Side-chain swaps in a nanobody designed against SdhE

The target was the FAD assembly factor SdhE from Gammaproteobacteria: MRELDLLLQRYLDHTYEHAPETEKSTFIRLLDEPDERLWRYFYADCTPVDSSLAELVLKIRSASPSSP

The starting nanobody, numbered sequentially along its chain: EVQLVESGGGLVKPGGSLRLSCAASGFFSSLQIMAWFRQAPGKEREFVSAITSPGSPTYADSVKGRFTISRDNAKNSLYLQMNSLRAEDTAVYYCAAGSGSSSYARFKYWGQGTLVTVSS

Co-folded model of the target and the binder:
């Protein structure tokens, strides 16, 4: 889970403060998700049913360093 | 280690107001996010409001316009002004704080909670 924490920290450091209020609240809800569910969203090709959460996950994933 | 202590809970009539406080004490590195969560009997814990160290607040839809979050970074204190209270706001309110550096918990620090009861 350390990779996931670093990914979320990068968003908080660089993107959160400029994000719309609804995206900010969505991010806080994402932080409260169980680690297994978060891992599936980011690494197991699992799309959240909530469209706001899905958009945020995609935004965070696209901002992360490329990895083979 | 950081300890969070909530205060300001109590019994209030519908339409009333309360101000919750949360004091952070102890040794800590950085608290980038502080938040209020609440849990009503028989329900899951839910997000209420959060604020970052630069001071960007956000709110759950159910409390927007009625609750105001603020923080004092010099005192490491968090506040929640609750106005126009309704019976549905009855819950134990928890102060939480976190940084992205913990591999096990996003909100690493939690208080013991303060009870807010809104009843006629």
């Amino acid at each position: 889970m350390r990779e996931l924490d670093l990914l979320l920290q990068r968003y908080l450091d660089h993107t959160y403060e400029h994000a719309p209020e609804t995206e900010k609240s969505t991010f806080i809800r994402l932080l409260d998700e169980p680690d297994e569910r978060l891992w599936r969203y980011f690494y197991a090709d699992c799309t959240p049913v909530d469209s706001s959460l899905a958009e945020l996950v995609l935004k965070i994933r696209s901002a992360s360093p490329s990895s083979p | 280690e950081v300890q969070l202590v909530e205060s300001g809970g109590g019994l209030v009539k519908p339409g009333g107001s309360l101000r919750l406080s949360c004091a952070a004490s102890g040794f800590f590195s950085s608290l980038q996010i502080m938040a209020w969560f609440r849990q009503a009997p028989g329900k899951e814990r839910e997000f209420v409001s959060a604020i970052t160290s630069p001071g960007s607040p956000t709110y759950a839809d159910s409390v927007k316009g009625r609750f105001t979050i603020s923080r004092d970074n010099a005192k490491n204190s968090l506040y929640l002004q609750m106005n126009s209270l309704r019976a549905e706001d009855t819950a134990v309110y928890y102060c939480a704080a976190g940084s992205g550096s913990s591999s096990y918990a996003r909100f690493k620090y939690w208080g013991q909670g303060t009870l807010v009861t809104v009843s006629s």

All structures and binding effects described here came from computation, not measurement.

1. With G100A/S101L/Y104P, binding was expected to increase relative to the starting design. In the binder's CDR3, Ser101 had only grazed target Gln9, whereas Leu101 nestled against target Leu8, Gln9, Leu12, Phe27 and Leu31. Binder Ala100 and Pro104 stayed marginal, and binder Gln32 lost its hydrogen bond to target Asp13. Covering a largely hydrophobic patch with leucine was a plausible source of the gain, although no swap was tested alone. This mutant became the working design.

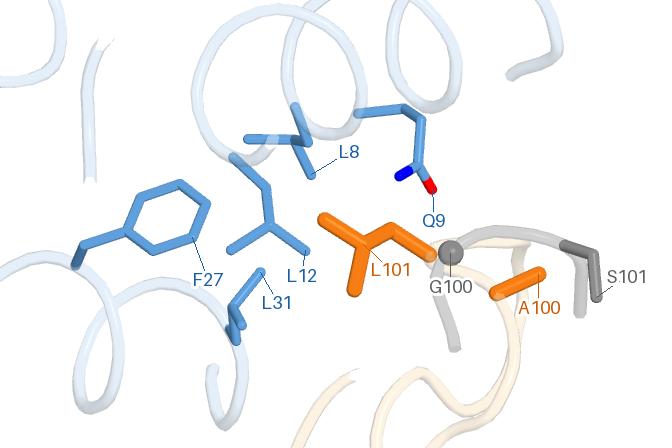
S101L and G100A beside target Leu8, Gln9, Leu12, Phe27 and Leu31, with the old binder laid onto the new pose, old side chains in gray, new ones in orange and target residues in blue. In every panel, a dashed line is a polar contact in that particular model; the text follows the consensus of the predictions, so the two can differ.

2. Q32L was a probable impairment, by prediction, relative to the working design. In CDR1, Gln32 had hydrogen-bonded to target Gln9 while resting against target Leu12. The mutant could not be placed reliably on the target, so its contacts were unknown. Leucine lacks glutamine's amide, which suggested that the polar contact mattered. The swap was dropped.

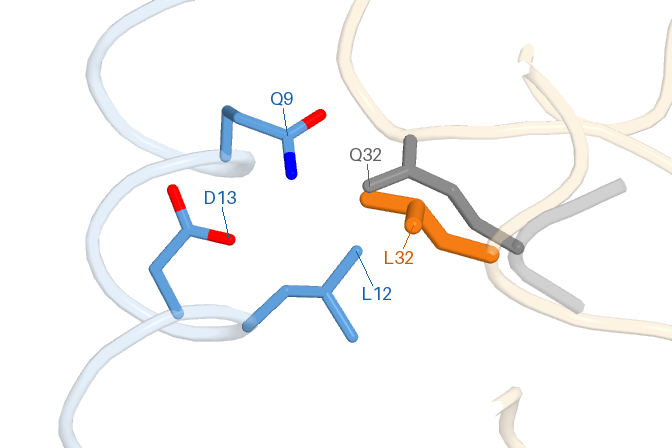
Q32L with target Gln9, Leu12 and Asp13.

3. Introduced into the working design, Q32R/S56E/S102F was predicted to impair binding. Binder Gln32 had hydrogen-bonded to target Gln9, and Ser56 in CDR2 to target Glu17, while Ser102 in CDR3 had only brushed target Asp5. No dependable model of the complex emerged. A glutamate facing target Glu17 might have been repelled, but the other swaps could also have contributed. None was kept.

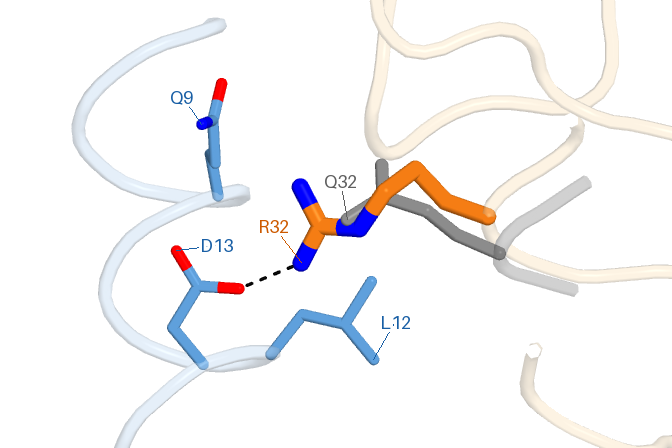
Q32R with target Gln9, Leu12 and Asp13.

4. Mutant P54R/T58K/S103Y showed a large loss in computed affinity and was set aside. In the working design, Pro54 in CDR2 lay against target Glu17, and Thr58 fitted against target Lys24 and Ser25, hydrogen-bonding to target Glu21 and the Ser25 backbone. Binder Ser103 hydrogen-bonded to target Asp35 and, through its backbone, to target Asp5. The mutant's placement was uncertain, so crowding by the larger side chains was only a possible explanation.

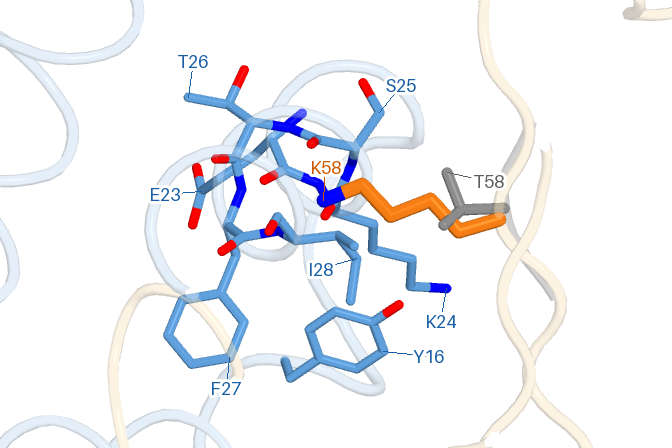
T58K, laid onto the earlier design's pose, near target Tyr16, Lys24, Ser25 and Ile28.

5. Against the target, P54K/T58Y/R106Y was predicted to perform far worse than the working design. Besides replacing the same CDR2 residues, it removed Arg106 in CDR3, which had formed salt bridges with target Asp5 and Asp35 and leaned on target Leu8 and Leu31. Tyrosine cannot supply that positive charge. With no trustworthy pose, however, the loss could not be assigned to one swap, and all were discarded.

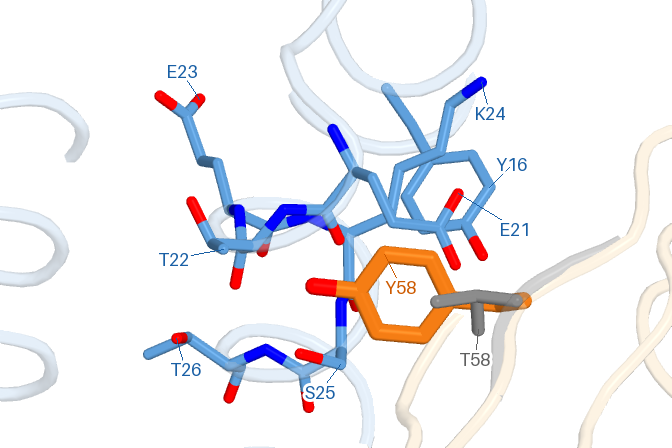
T58Y, laid onto the earlier design's pose, near target Tyr16, Glu21, Lys24 and Ser25.

6. With S56K, binding was expected to decrease relative to the working design. Binder Ser56 had hydrogen-bonded to target Glu17, whereas lysine merely lay against it without forming a salt bridge. Hydrogen bonds from binder Thr58 to the target Ser25 backbone and from the binder Tyr59 backbone to target Glu21 also disappeared, although binder Phe107 gained contact with target Leu31. A short hydroxyl apparently suited this spot better than a long side chain of complementary charge, and serine stayed.

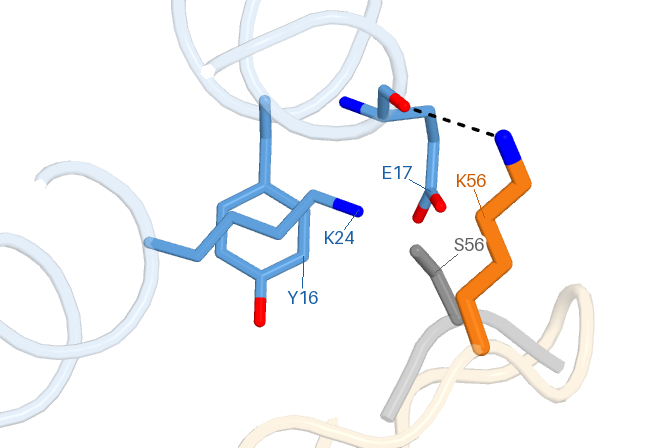
S56K with target Tyr16, Glu17 and Lys24.

7. For F107N, the prediction was a probable weakening of binding. Phe107 in CDR3 had rested on target Ile28, and the mutant yielded no reliable arrangement. A smaller, polar asparagine would presumably cover that hydrophobic helix surface poorly. The working design kept phenylalanine.

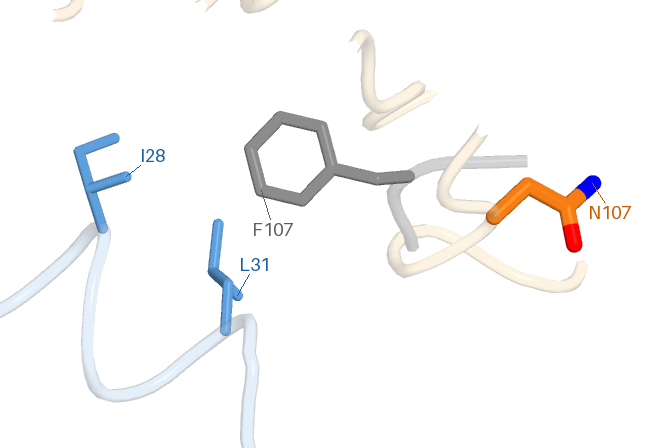
F107N with target Ile28 and Leu31.

8. Swapped into the working design, P57T/A105E/K108A boosted predicted binding. Thr57 in CDR2, like the proline before it, only skimmed target Glu21 and Lys24, and CDR3 positions 105 and 108 had no lasting target contact before or after. The contacts therefore did not explain the gain. All three swaps were carried forward.

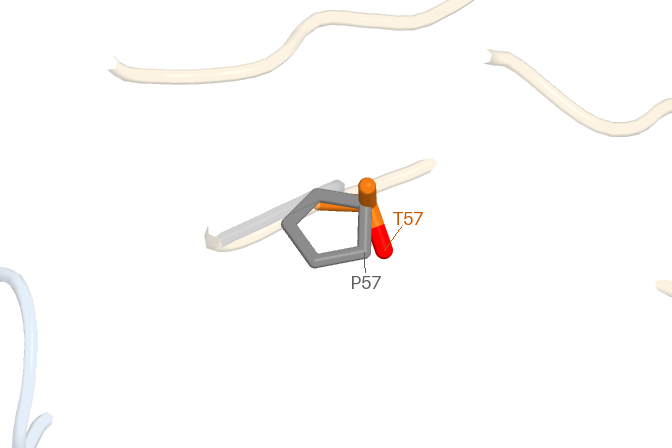
P57T, with no target residue close enough to be drawn.

9. Mutant G98V showed a gain in computed affinity and became the working design. Neither glycine nor valine at this CDR3 position touched the target consistently. Nearby, binder Leu101 regained contacts with target Leu8 and Gln9 that had lapsed in the preceding model, while binder Arg106 lost contact with target Leu31. Valine restricts the backbone more than glycine does, so it may have helped indirectly by steadying the loop.

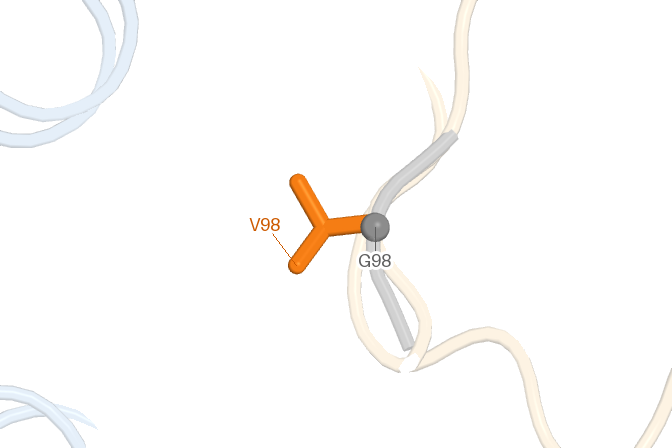
G98V, with no target residue near enough to be shown.

10. Against the target, R106V was predicted to perform far worse than the working design. Binder Arg106 had formed a salt bridge with target Asp35 and lain along target Leu8 and Leu38, despite the nearby positive charge of target Arg2. Valine contacted only target Leu31. This single swap suggested that arginine's reach and charge were worth much more than any repulsion they incurred. Arginine was retained.

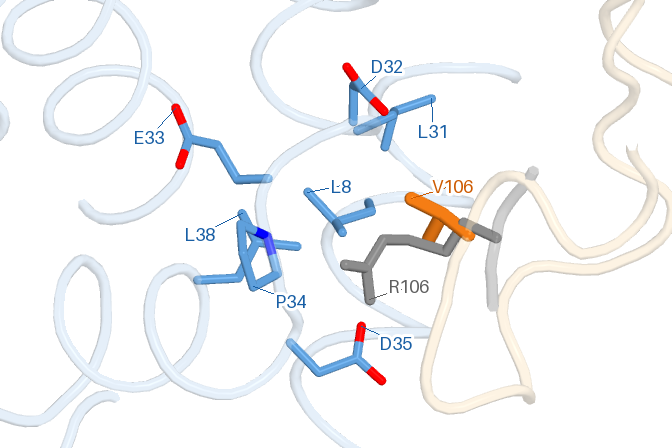
R106V near target Leu8, Leu31, Asp35 and Leu38.

11. With S102R/R106M/F107Y, binding was expected to fall far below that of the working design. Binder Ser102 had been peripheral, but Arg106 had paired with target Asp35, and Phe107 had covered target Ile28, Leu31 and Asp32. The new contacts could not be established. Methionine offers length without charge, and tyrosine adds a hydroxyl that can be costly to bury, so either might have hurt. The swaps were not adopted.

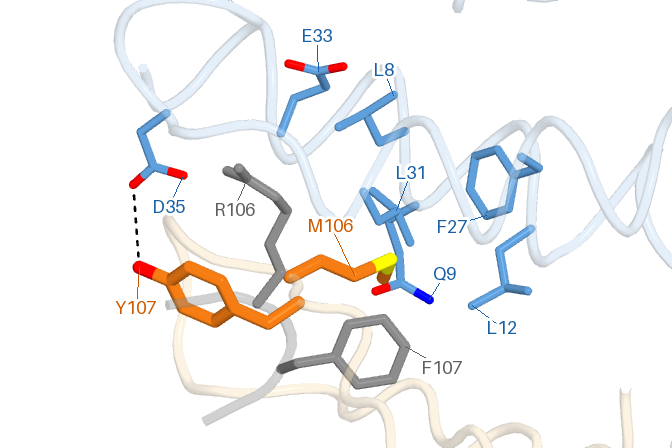
R106M and F107Y near target Leu8, Leu12, Leu31 and Asp35.

12. Q32S/R106Y/F107R was a probable severe impairment in the modelling and was dropped. It removed the binder's amide facing target Gln9, its charge facing target Asp35 and its ring over target Ile28. No convincing pose remained. Although binder positions 106 and 107 still held an arginine and an aromatic residue, the reversed order seemed no substitute, at least alongside Q32S.

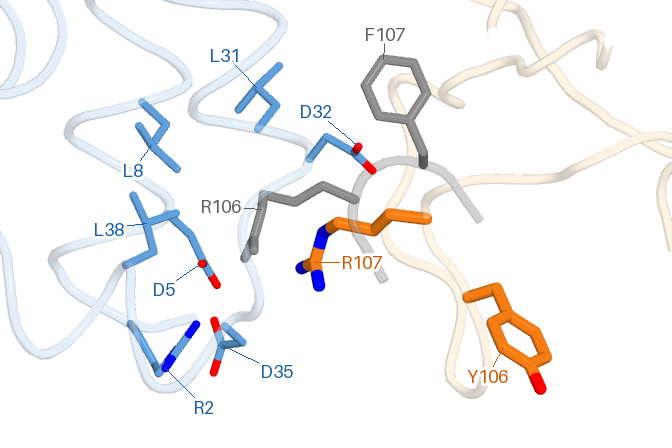
R106Y and F107R, laid onto the earlier design's pose, near target Arg2, Asp5, Leu31, Asp32 and Asp35.

13. Introduced into the working design, I33M/T57K/L101R greatly impaired predicted binding. Ile33 in CDR1 had touched target Leu12 and Ile28, and methionine traded Leu12 for target Tyr16. Binder Lys57 stayed peripheral. Binder Leu101 had covered target Leu8, Gln9, Leu12 and Leu31, whereas arginine found no stable partner. Binder Thr58 also lost its hydrogen bonds to the target backbone while gaining one to target Tyr16. Uncovering the leucine patch was a likely contributor, though not an isolated one, and the mutant was rejected.

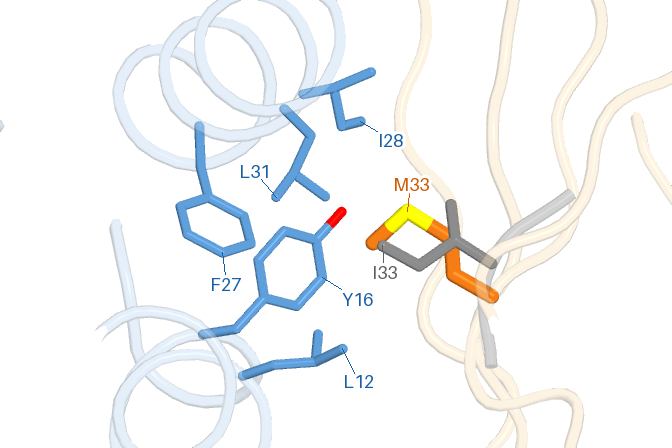
I33M with target Leu12, Tyr16, Phe27, Ile28 and Leu31.

14. Mutant Q32S/T58L/P104K showed a large loss in computed affinity. Binder Thr58 had hydrogen-bonded to the backbone of target Glu21 and Ser25, which a leucine side chain cannot do, and Ser32 may have been too short to reach target Gln9. Binder Pro104 had scarcely met target Asp35. Without a reliable pose these explanations remained tentative, and the working design stood.

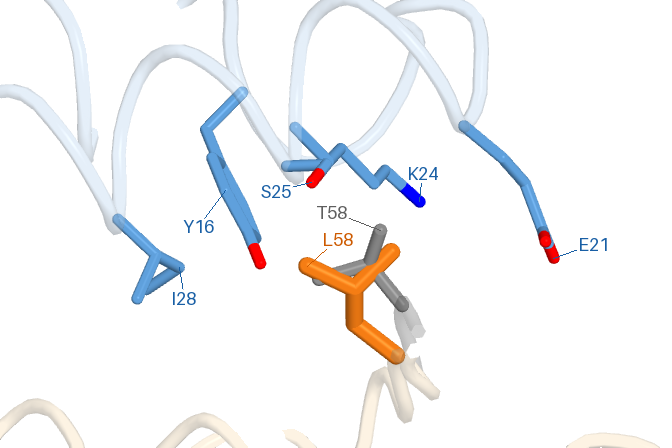
T58L with target Tyr16, Glu21, Lys24, Ser25 and Ile28.

15. Against the target, Q32L/T52I/T57I was predicted to fare far worse than the working design. Binder Leu32 still touched target Leu12 but lacked the hydrogen bond to target Gln9. In CDR2, Ile52 kept threonine's contact with target Tyr16 and added target Leu12, but gave up the hydrogen bond to target Glu17. Binder Ile57 remained at the fringe. Greater hydrophobicity apparently did not repay the lost polar contacts, and the swaps were discarded.

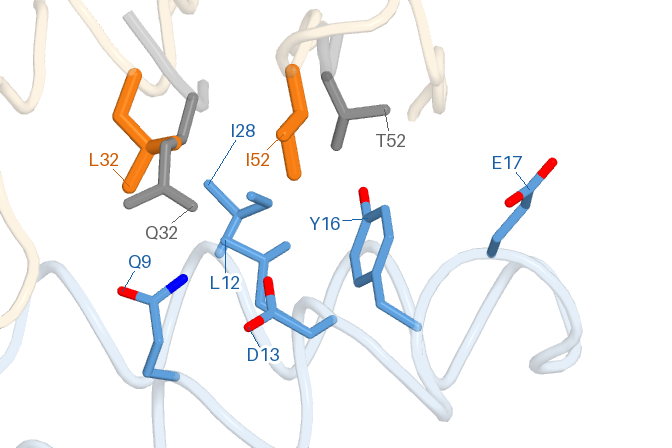
T52I and Q32L near target Gln9, Leu12, Tyr16 and Glu17.

16. With A50W/T52F/R106K, binding was expected to decrease sharply relative to the working design. Ala50 in CDR2 had sat against target Ile28, Thr52 had hydrogen-bonded to target Glu17, and Arg106 had paired with target Asp35. The mutant could not be positioned with confidence. Its bulky rings might have crowded the interface, so whether lysine alone could replace arginine stayed unresolved. It was not carried forward.

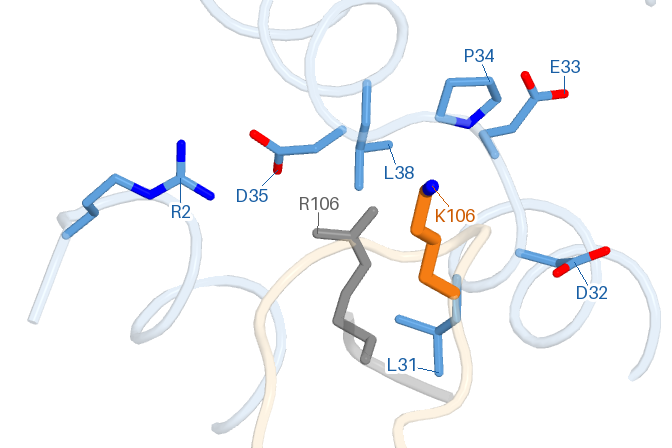
R106K, laid onto the earlier design's pose, near target Arg2, Leu31, Asp35 and Leu38.

The best design overall was mutant 9, which carried P57T/G98V/G100A/S101L/Y104P/A105E/K108A. It was predicted to bind far better than the starting nanobody, with moderate confidence in the modelled interface.

Its sequence: EVQLVESGGGLVKPGGSLRLSCAASGFFSSLQIMAWFRQAPGKEREFVSAITSPGSTTYADSVKGRFTISRDNAKNSLYLQMNSLRAEDTAVYYCAAVSALSSPERFAYWGQGTLVTVSS

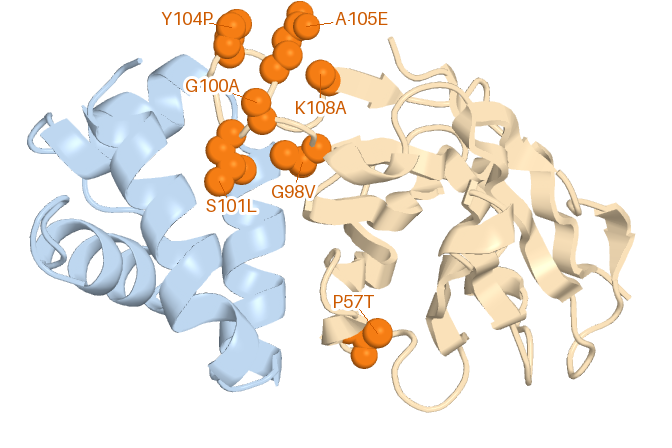
The whole final complex, with the target in pale blue, the binder in pale orange and the side chains that differ from the start as orange spheres.

The predictions favored a binder that covered the target's hydrophobic helix surfaces while preserving specific polar contacts. In CDR3, this meant leucine at 101 over target Leu8, Leu12 and Leu31, phenylalanine at 107 over target Ile28 and Leu31, and a long, positively charged arginine at 106 reaching target Asp35. Valine at binder position 98 helped without steady contact. In CDR1 and CDR2, the favored residues were Gln32 for hydrogen bonding to target Gln9, and the small hydroxyl-bearing Thr52, Ser56 and Thr58 for target Glu17, Lys24 and the nearby helix backbone. Single swaps supported the choices at binder positions 32, 56, 98, 106 and 107, while the others rested on combined swaps and contacts. Binder Ile33, Ala50 and Pro54 completed the modelled interface, along with the untested framework residues Phe37, Phe47 and Arg45, the last paired with target Asp32.

The predictions disfavored trading the binder's hydrogen-bonding side chains for hydrophobic ones, putting long or bulky residues at the close CDR2 contacts, placing polar or charged residues at 101 or 107, and giving up Arg106.